Side-chain replacements in a minibinder against a Curtobacterium G39P domain protein

The target was the replicative helicase inhibitor G39P N-terminal domain-containing protein from Curtobacterium.

Target sequence: MNKLELSKLLTTFSLVDHRNVDPETVNAWYDVLGDLDVDFAYRAGVEHFRESTDYLTAAHIVAGAMRLQKRNAADVREGQARGVVPSDWPASRALTPQLADALAADRVARSGVWIGKSWFESWDDFHEHEEQRVLAMEKAGSGAIARPAEPAAQEYLR

Starting binder sequence: SAIEEFIEFLRSFFKRVMEEIKENRGNEEELEEILEDAEEEMLEKIEELAEDDEEREMMEEKRRLMMRMLIELAQ

Here is the predicted structure of the unmutated complex.
């Protein structure tokens, strides 16, 4: 985040606690928070106020933002594998509420595993498909192995 | 000052509304009502305290920031 974003963040938190937001405070906190994404820092601060009566410190924001960033990066990777998050969405960028909701809905609808662009109901299902593919190659007498056809729309009907 | 008085109101107000949100977690209708009532209460307090347009705008900015925080907490 930049210093302007940090100043606005600290001003927001000052509505909840006795916190003086002046240029020297912003500069000091920037040395600690400057490498953090402002959305994760904001969510970390709000989460702190939800869970604790302790006075909010930079350490609380750093720890919370790092935890939220790790969780978000995992969600982005999963969402991209599921095809509900754009493939060019940076893993460091927070999911929008719309994308987070789409991922949550897809998790309920399809609890299986994604391997490449293919969805399987389980690891066992994937391994069974690989066995059938290998057997089909052996029956054809071919030395070349082809990947199974993409099971796009037909997955949904299972 | 009027701005300082509004900020002091917001601190006690936040704690009270937070407690209401916690007590009604999972009840979407009640949470919507709590948030609507919270916004009305802040608007009424601004009308009580603001003496000119500059003070009103400063308080309105703080109200908007507080509502964003409360909405996030209610989710």
């Amino acid at each position: 985040m930049n210093k302007l974003e940090l100043s606005k963040l600290l001003t927001t938190f000052s509505l909840v606690d006795h916190r003086n937001v002046d240029p020297e405070t912003v500069n000091a906190w920037y040395d600690v928070l400057g490498d953090l994404d402002v959305d994760f820092a904001y969510r970390a601060g709000v989460e702190h106020f939800r869970e604790s009566t302790d006075y909010l410190t930079a350490a609380h924001i750093v720890a919370g933002a790092m935890r939220l960033q790790k969780r978000n990066a995992a969600d982005v990777r999963e969402g991209q594998a599921r095809g509900v998050v754009p493939s060019d969405w940076p893993a460091s960028r927070a999911l929008t509420p719309q994308l987070a909701d789409a991922l949550a809905a897809d998790r309920v609808a399809r609890s299986g595993v994604w391997i490449g662009k293919s969805w399987f109901e389980s690891w066992d299902d994937f391994h069974e498909h690989e066995e059938q593919r290998v057997l089909a190659m052996e029956k054809a007498g071919s030395g070349a192995i082809a990947r199974p056809a993409e099971p796009a729309a037909q997955e949904y009907l299972r | 000052s009027a701005i300082e008085e509004f900020i002091e109101f917001l601190r006690s107000f936040f704690k009270r509304v937070m407690e209401e949100i916690k007590e009604n977690r999972g009840n979407e209708e009640e949470l919507e009502e709590i948030l609507e009532d919270a916004e009305e209460e802040m608007l009424e307090k601004i009308e009580e305290l603001a003496e000119d347009d500059e003070e009103r705008e400063m308080m309105e900015e703080k109200r908007r920031l507080m509502m964003r925080m409360l909405i996030e907490l209610a989710q």

All structures and changes in binding described here were predicted by computation, and none was measured.

The first variant was F14Q+E72K. In the starting binder, F14 on helix 1 lay against target V16 and F49, while E72 on helix 3 touched target V46 and made a backbone hydrogen bond to target R50. After these replacements, predicted affinity was lower, and the starting design remained the running best. No reliable bound structure emerged. Losing an aromatic ring or reversing a charge could each have been responsible.

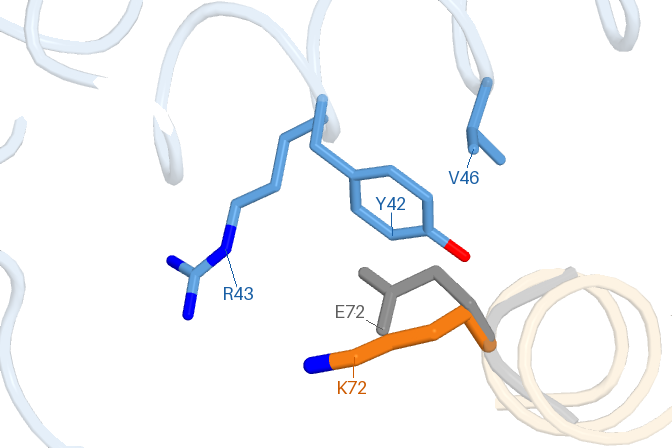
E72K laid onto the earlier design's pose, with the old side chain in gray, the new one in orange, and target Y42, R43 and V46 in blue. In every panel, a dashed line is a polar contact in that particular model; the discussion ignores those that don't recur across predictions.

E19Q removed a charge from a helix 1 position that had no consistent contact with the target. It seemed to leave predicted affinity about intact and was not carried forward. The glutamine found no lasting partner either, which probably explained the indifference.

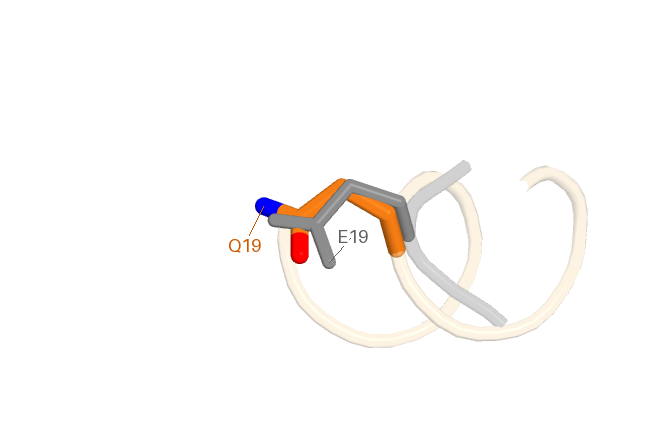
E19Q, with no target residue near enough to be drawn.

K62I replaced a helix 3 lysine that rested against target L15. Modelled binding suffered, and the lysine stayed. The variant could not be placed on the target with confidence. The long, flexible lysine may have offered a reach or a charge that isoleucine lacked.

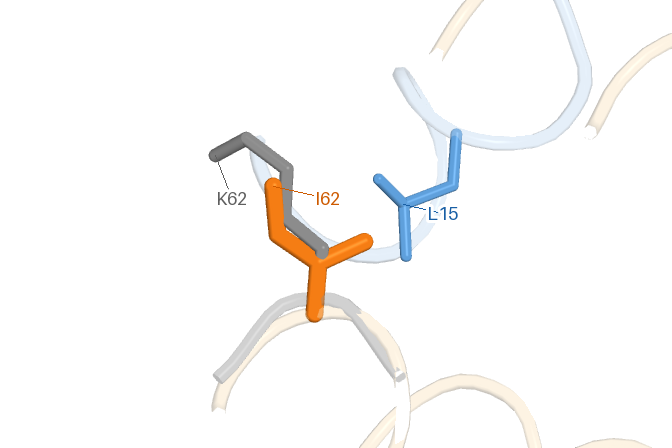
K62I laid onto the earlier design's pose, beside target L15.

In M18L+R68D, the old methionine had grazed target F49 and R50, and the old arginine had leaned on target Y42. The pair boosted predicted affinity and became the running best. Binder L18 brushed target F49, binder D68 only grazed target Y42, and binder L65 gained a contact with target T12. These small shifts did not clearly explain the gain. An acid may have suited a target helix bearing R43 and R50 better than another arginine, but neither replacement was tested alone.

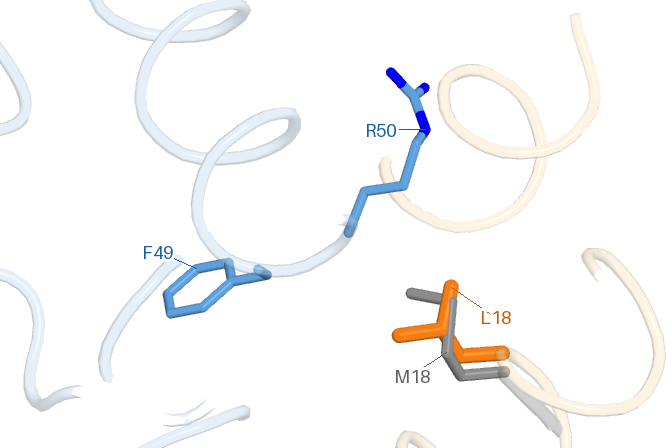
M18L, with target F49 and R50.

L65M altered a helix 3 leucine that now sat against target K8 and T12. Computed affinity turned out lower, so the leucine was kept. The methionine lay against target L15 instead, while binder M66 lost target L15 and binder E72 lost target Y42. The longer, unbranched side chain may have changed how the whole helix was seated.

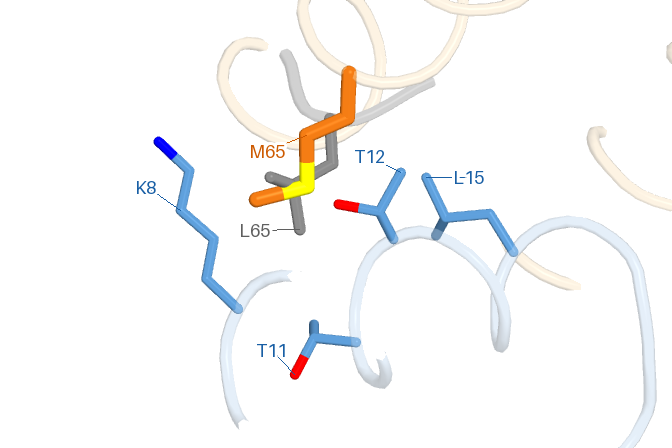
L65M, with target K8, T11, T12 and L15.

R11K+L18M changed two helix 1 positions. Binder R11 had lain against target H18 and hydrogen-bonded both to it and to the backbone of target S14 and D17, while binder L18 had lightly touched target F49. After the double replacement, expected affinity was lower, and neither change was kept. The model gave no dependable pose. Lysine retains the charge but cannot spread hydrogen bonds as arginine does, a plausible cause, although the return to methionine may also have mattered.

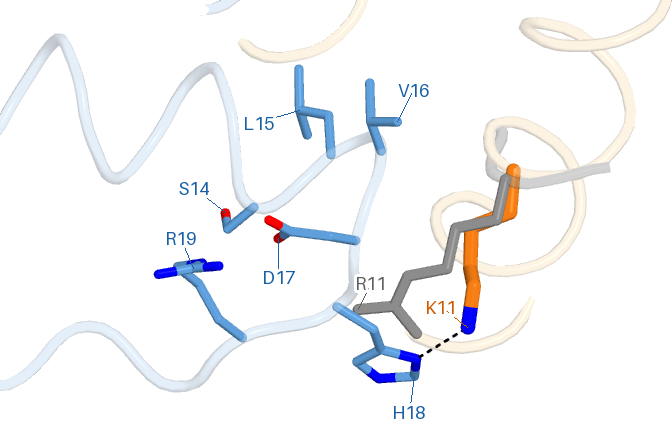
R11K, with the target stretch from S14 to R19.

R11V changed the same arginine alone, with its hydrogen bonds to target S14, D17 and H18. It seemed to diminish predicted affinity and was dropped. The bound arrangement was uncertain, but a valine side chain is short and cannot donate hydrogen bonds, so it probably left this polar stretch of the target without a partner.

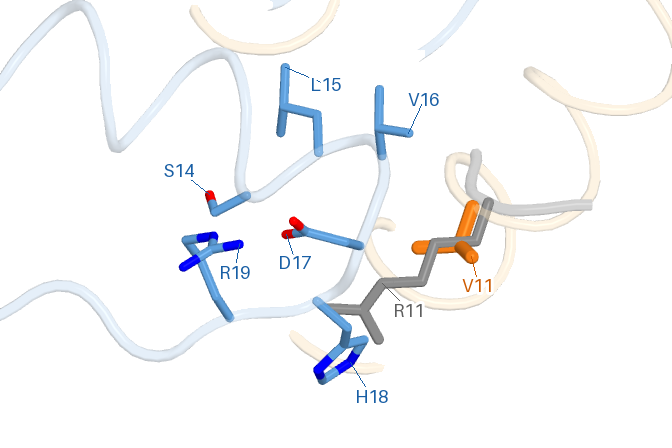
R11V, with target residues including S14, D17 and H18.

Q75R replaced the binder's C-terminal glutamine, which had no regular partner on the target. Predicted binding improved, and this variant became the running best. The arginine lay against target P97, suggesting that its greater length extended the interface to a surface the glutamine had not held.

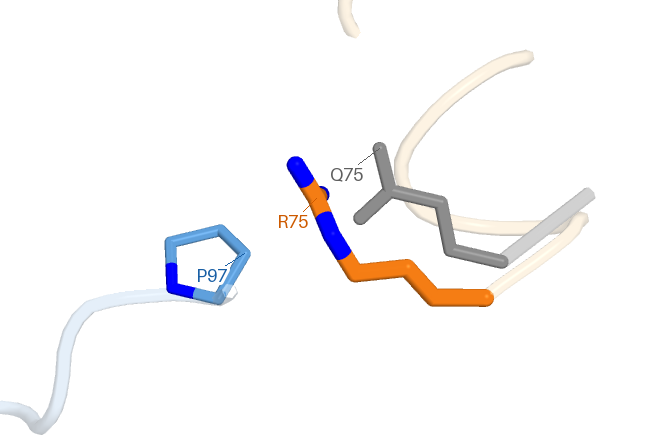
Q75R, with target P97.

K62L put leucine in place of the binder lysine beside target L15. The replacement severely compromised modelled affinity and was not retained. No trustworthy complex was obtained. Since isoleucine had also fared poorly, a greasy side chain was apparently not enough here, even next to a target leucine, and the length or charge of lysine probably mattered.

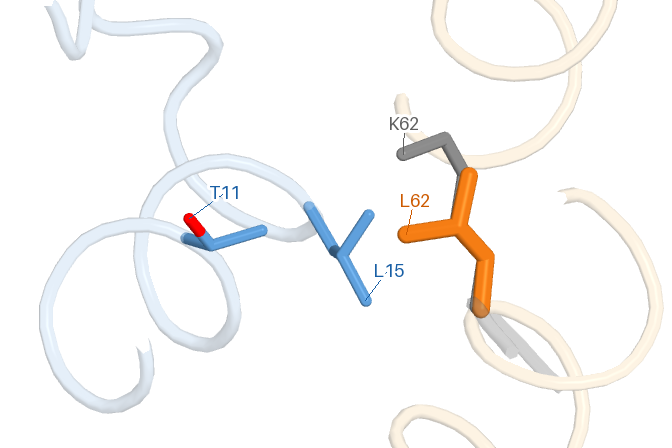
K62L, with target T11 and L15.

L10S changed a helix 1 leucine that only skimmed target L15. Predicted affinity turned out far lower, and the leucine stayed. The variant had no well-defined position on the target. So slight a contact hardly explained the loss, and the leucine may instead have supported the binder's own core, which a small polar serine would do poorly.

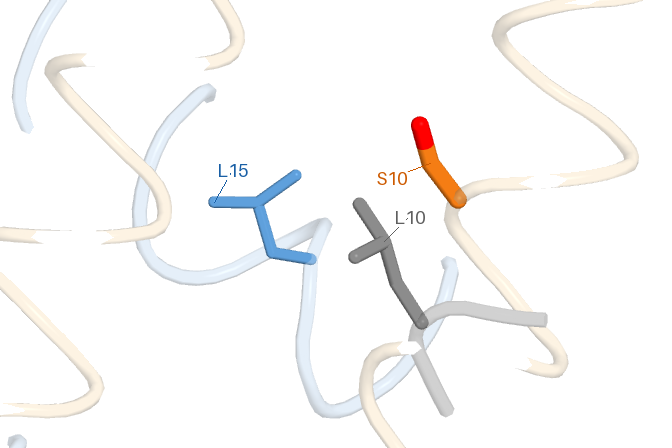
L10S, with target L15.

F14I exchanged the binder ring lying against target V16 and F49 for a branched aliphatic group. After this replacement, computed affinity was much lower, and the running best was unchanged. No new contacts could be assigned reliably. Hydrophobicity alone appeared insufficient, and bridging those target residues probably took the size and flat face of phenylalanine.

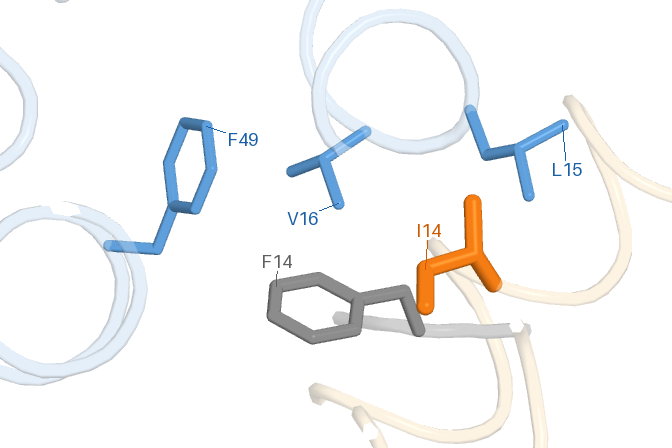
F14I, with target L15, V16 and F49.

L65Y+E72K altered helix 3, where binder L65 touched target T12 and L15, and binder E72 touched target Y42 and V46 and made a backbone hydrogen bond to target R50. The pair seemed to diminish predicted affinity greatly and was discarded. The model did not settle on a pose. Tyrosine may have been too bulky, or lysine may have been repelled by target R43 and R50, but the effects could not be separated.

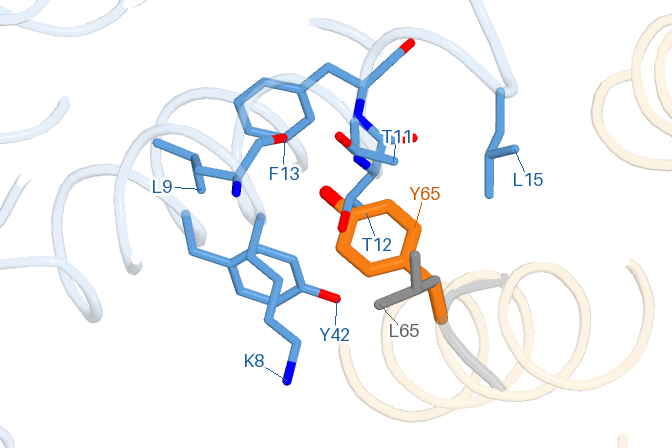
L65Y laid onto the earlier design's pose, with target residues including K8, T12, L15 and Y42.

M69H replaced a helix 3 methionine nestled among target T12, L15, V16 and Y42, with a backbone hydrogen bond to that tyrosine. Modelled binding suffered badly, so the methionine was kept. There was no convincing bound structure. A rigid, polar histidine ring was probably a poor match for a largely nonpolar hollow to which methionine could mould itself.

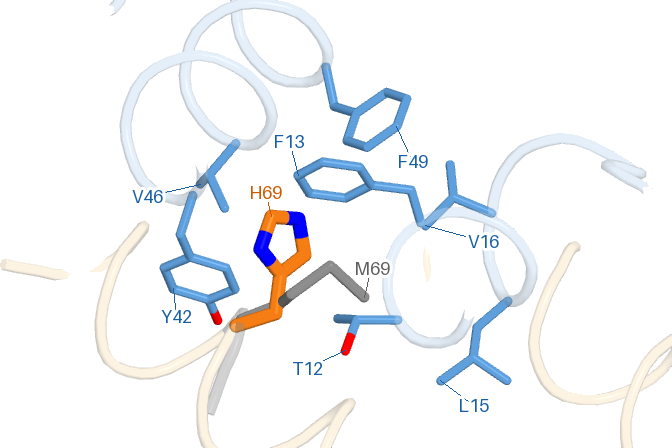
M69H laid onto the earlier design's pose, with target residues including T12, L15, V16 and Y42.

R11Y replaced the binder arginine that, in the running best, lay against target H18 and hydrogen-bonded to it. The replacement compromised predicted affinity and was not adopted. Tyrosine touched target V16 and H18 but made no hydrogen bond, while binder F14 lost target F49 and binder M69 lost its packing against target Y42. As with valine, nonpolar contact seemed a poor substitute for arginine's hydrogen bonding.

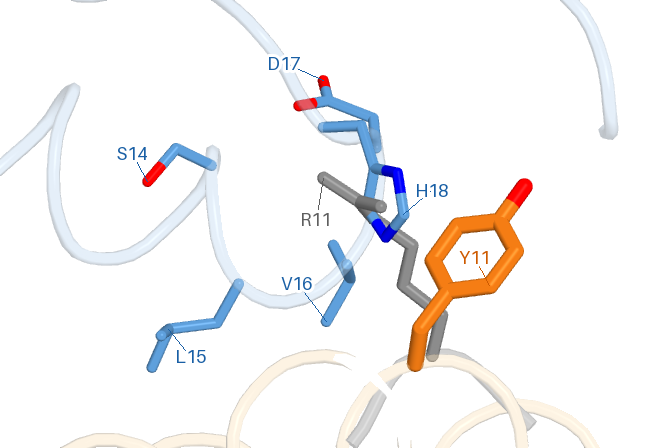
R11Y, with the target stretch from S14 to H18.

L65W put tryptophan where the binder leucine met target T12 and L15. Expected affinity turned out far lower, and the leucine again stayed. The variant's placement was unresolved. Together with the methionine and tyrosine variants, this suggested a site that fitted leucine and had little room for anything longer or wider.

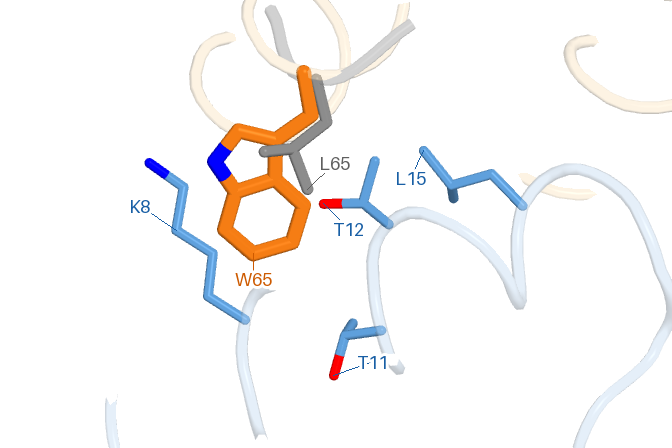
L65W, with target K8, T11, T12 and L15.

R11Y+L73Q changed both the arginine bonded to target H18 and a helix 3 leucine that rested on target V46 and R50, with a backbone hydrogen bond to the latter. After these replacements, predicted affinity was far lower, and neither was kept. No credible pose was found. The loss exceeded that of R11Y alone, so glutamine probably added harm, perhaps by placing a sizeable polar group against target V46.

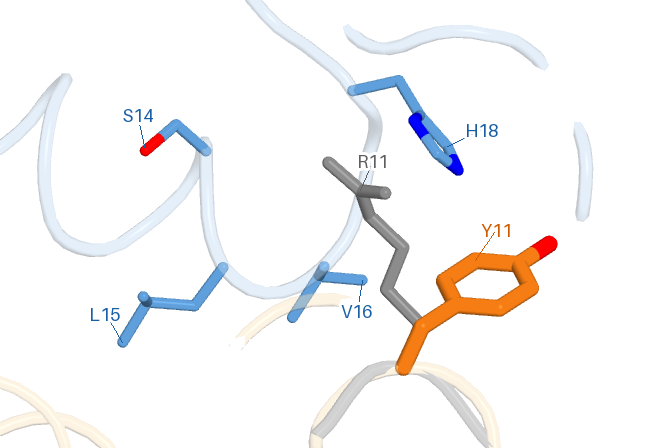
R11Y laid onto the earlier design's pose, with target S14, L15, V16 and H18.

L73A shortened that same leucine beside target V46 and R50. It seemed to enhance predicted affinity and joined the running best. Alanine gave up the side-chain contacts but kept the backbone hydrogen bond to target R50, whereas binder E72 lost its own. Binder R11 gained contact with target V16, and binder K22 with target R50. A side chain smaller than leucine or glutamine may have let helix 1 settle closer to the target.

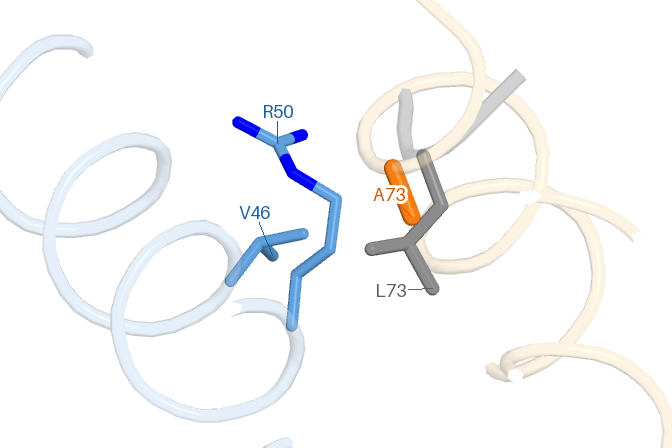
L73A, with target V46 and R50.

L70F enlarged a helix 3 residue that had no persistent contact with the target. Modelled binding improved, and the variant became the running best. The phenylalanine did not engage the target either, but binder M66 gained target V16 and binder M69 gained target F13, while binder K22 lost target R50. The effect was probably indirect, with the ring adjusting the binder's own packing and so the presentation of its neighbours.

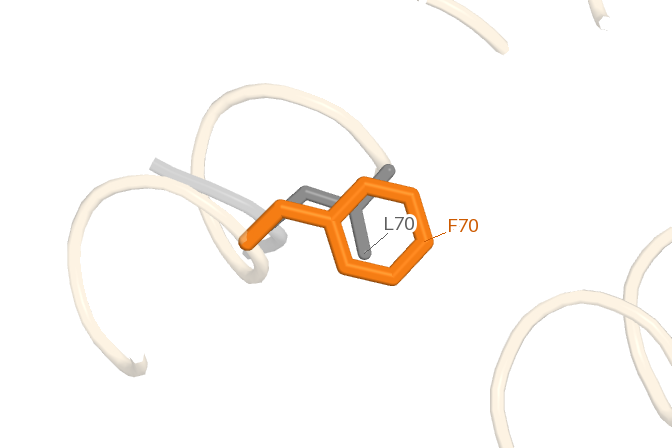
L70F, with no target residue near enough to be drawn.

The best design overall carried M18L+R68D+L70F+L73A+Q75R. It was predicted to bind far better than the starting design, and its interface was modelled with confidence.

Final binder sequence: SAIEEFIEFLRSFFKRVLEEIKENRGNEEELEEILEDAEEEMLEKIEELAEDDEEREMMEEKRRLMMDMFIEAAR

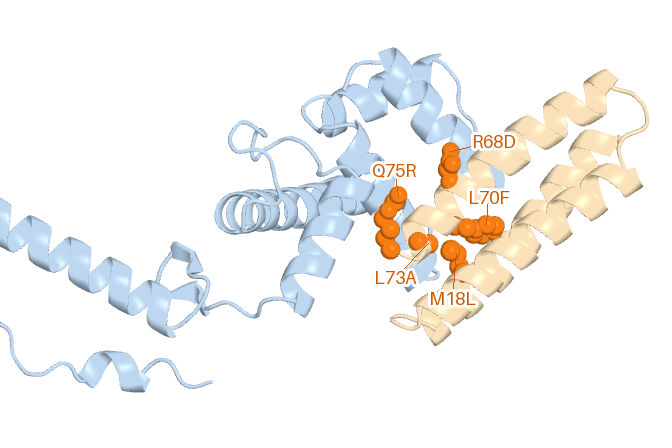
The whole final complex, with the target in pale blue, the binder in pale orange, and the side chains that differ from the start as orange spheres.

The predictions favored a binder that covered the target's largely nonpolar patch of T12, F13, L15, V16, Y42, V46 and F49 with closely fitting side chains. On the binder, this meant an aromatic F14 against target V16 and F49, a flexible M69 at the centre, and L65 and the long, charged K62 against target L15. At the polar edge they favored arginine at binder position 11, hydrogen-bonded to target H18 and the backbone of target S14.

Around that centre, the predictions favored a small binder A73 with its backbone bonded to target R50, a long binder R75 reaching target P97, and hydrophobic binder L10 and F70, apparently as internal support. Binder L18 and D68 were favored as a pair. Binder E72 lay against target Y42, R43 and V46, though its replacement was never tested alone. The changes to avoid in the binder, as far as the predictions showed, were polar residues at 10 and 69, loss of the ring at 14, longer or bulkier residues at 65, branched hydrophobic residues at 62, and giving up the arginine at 11.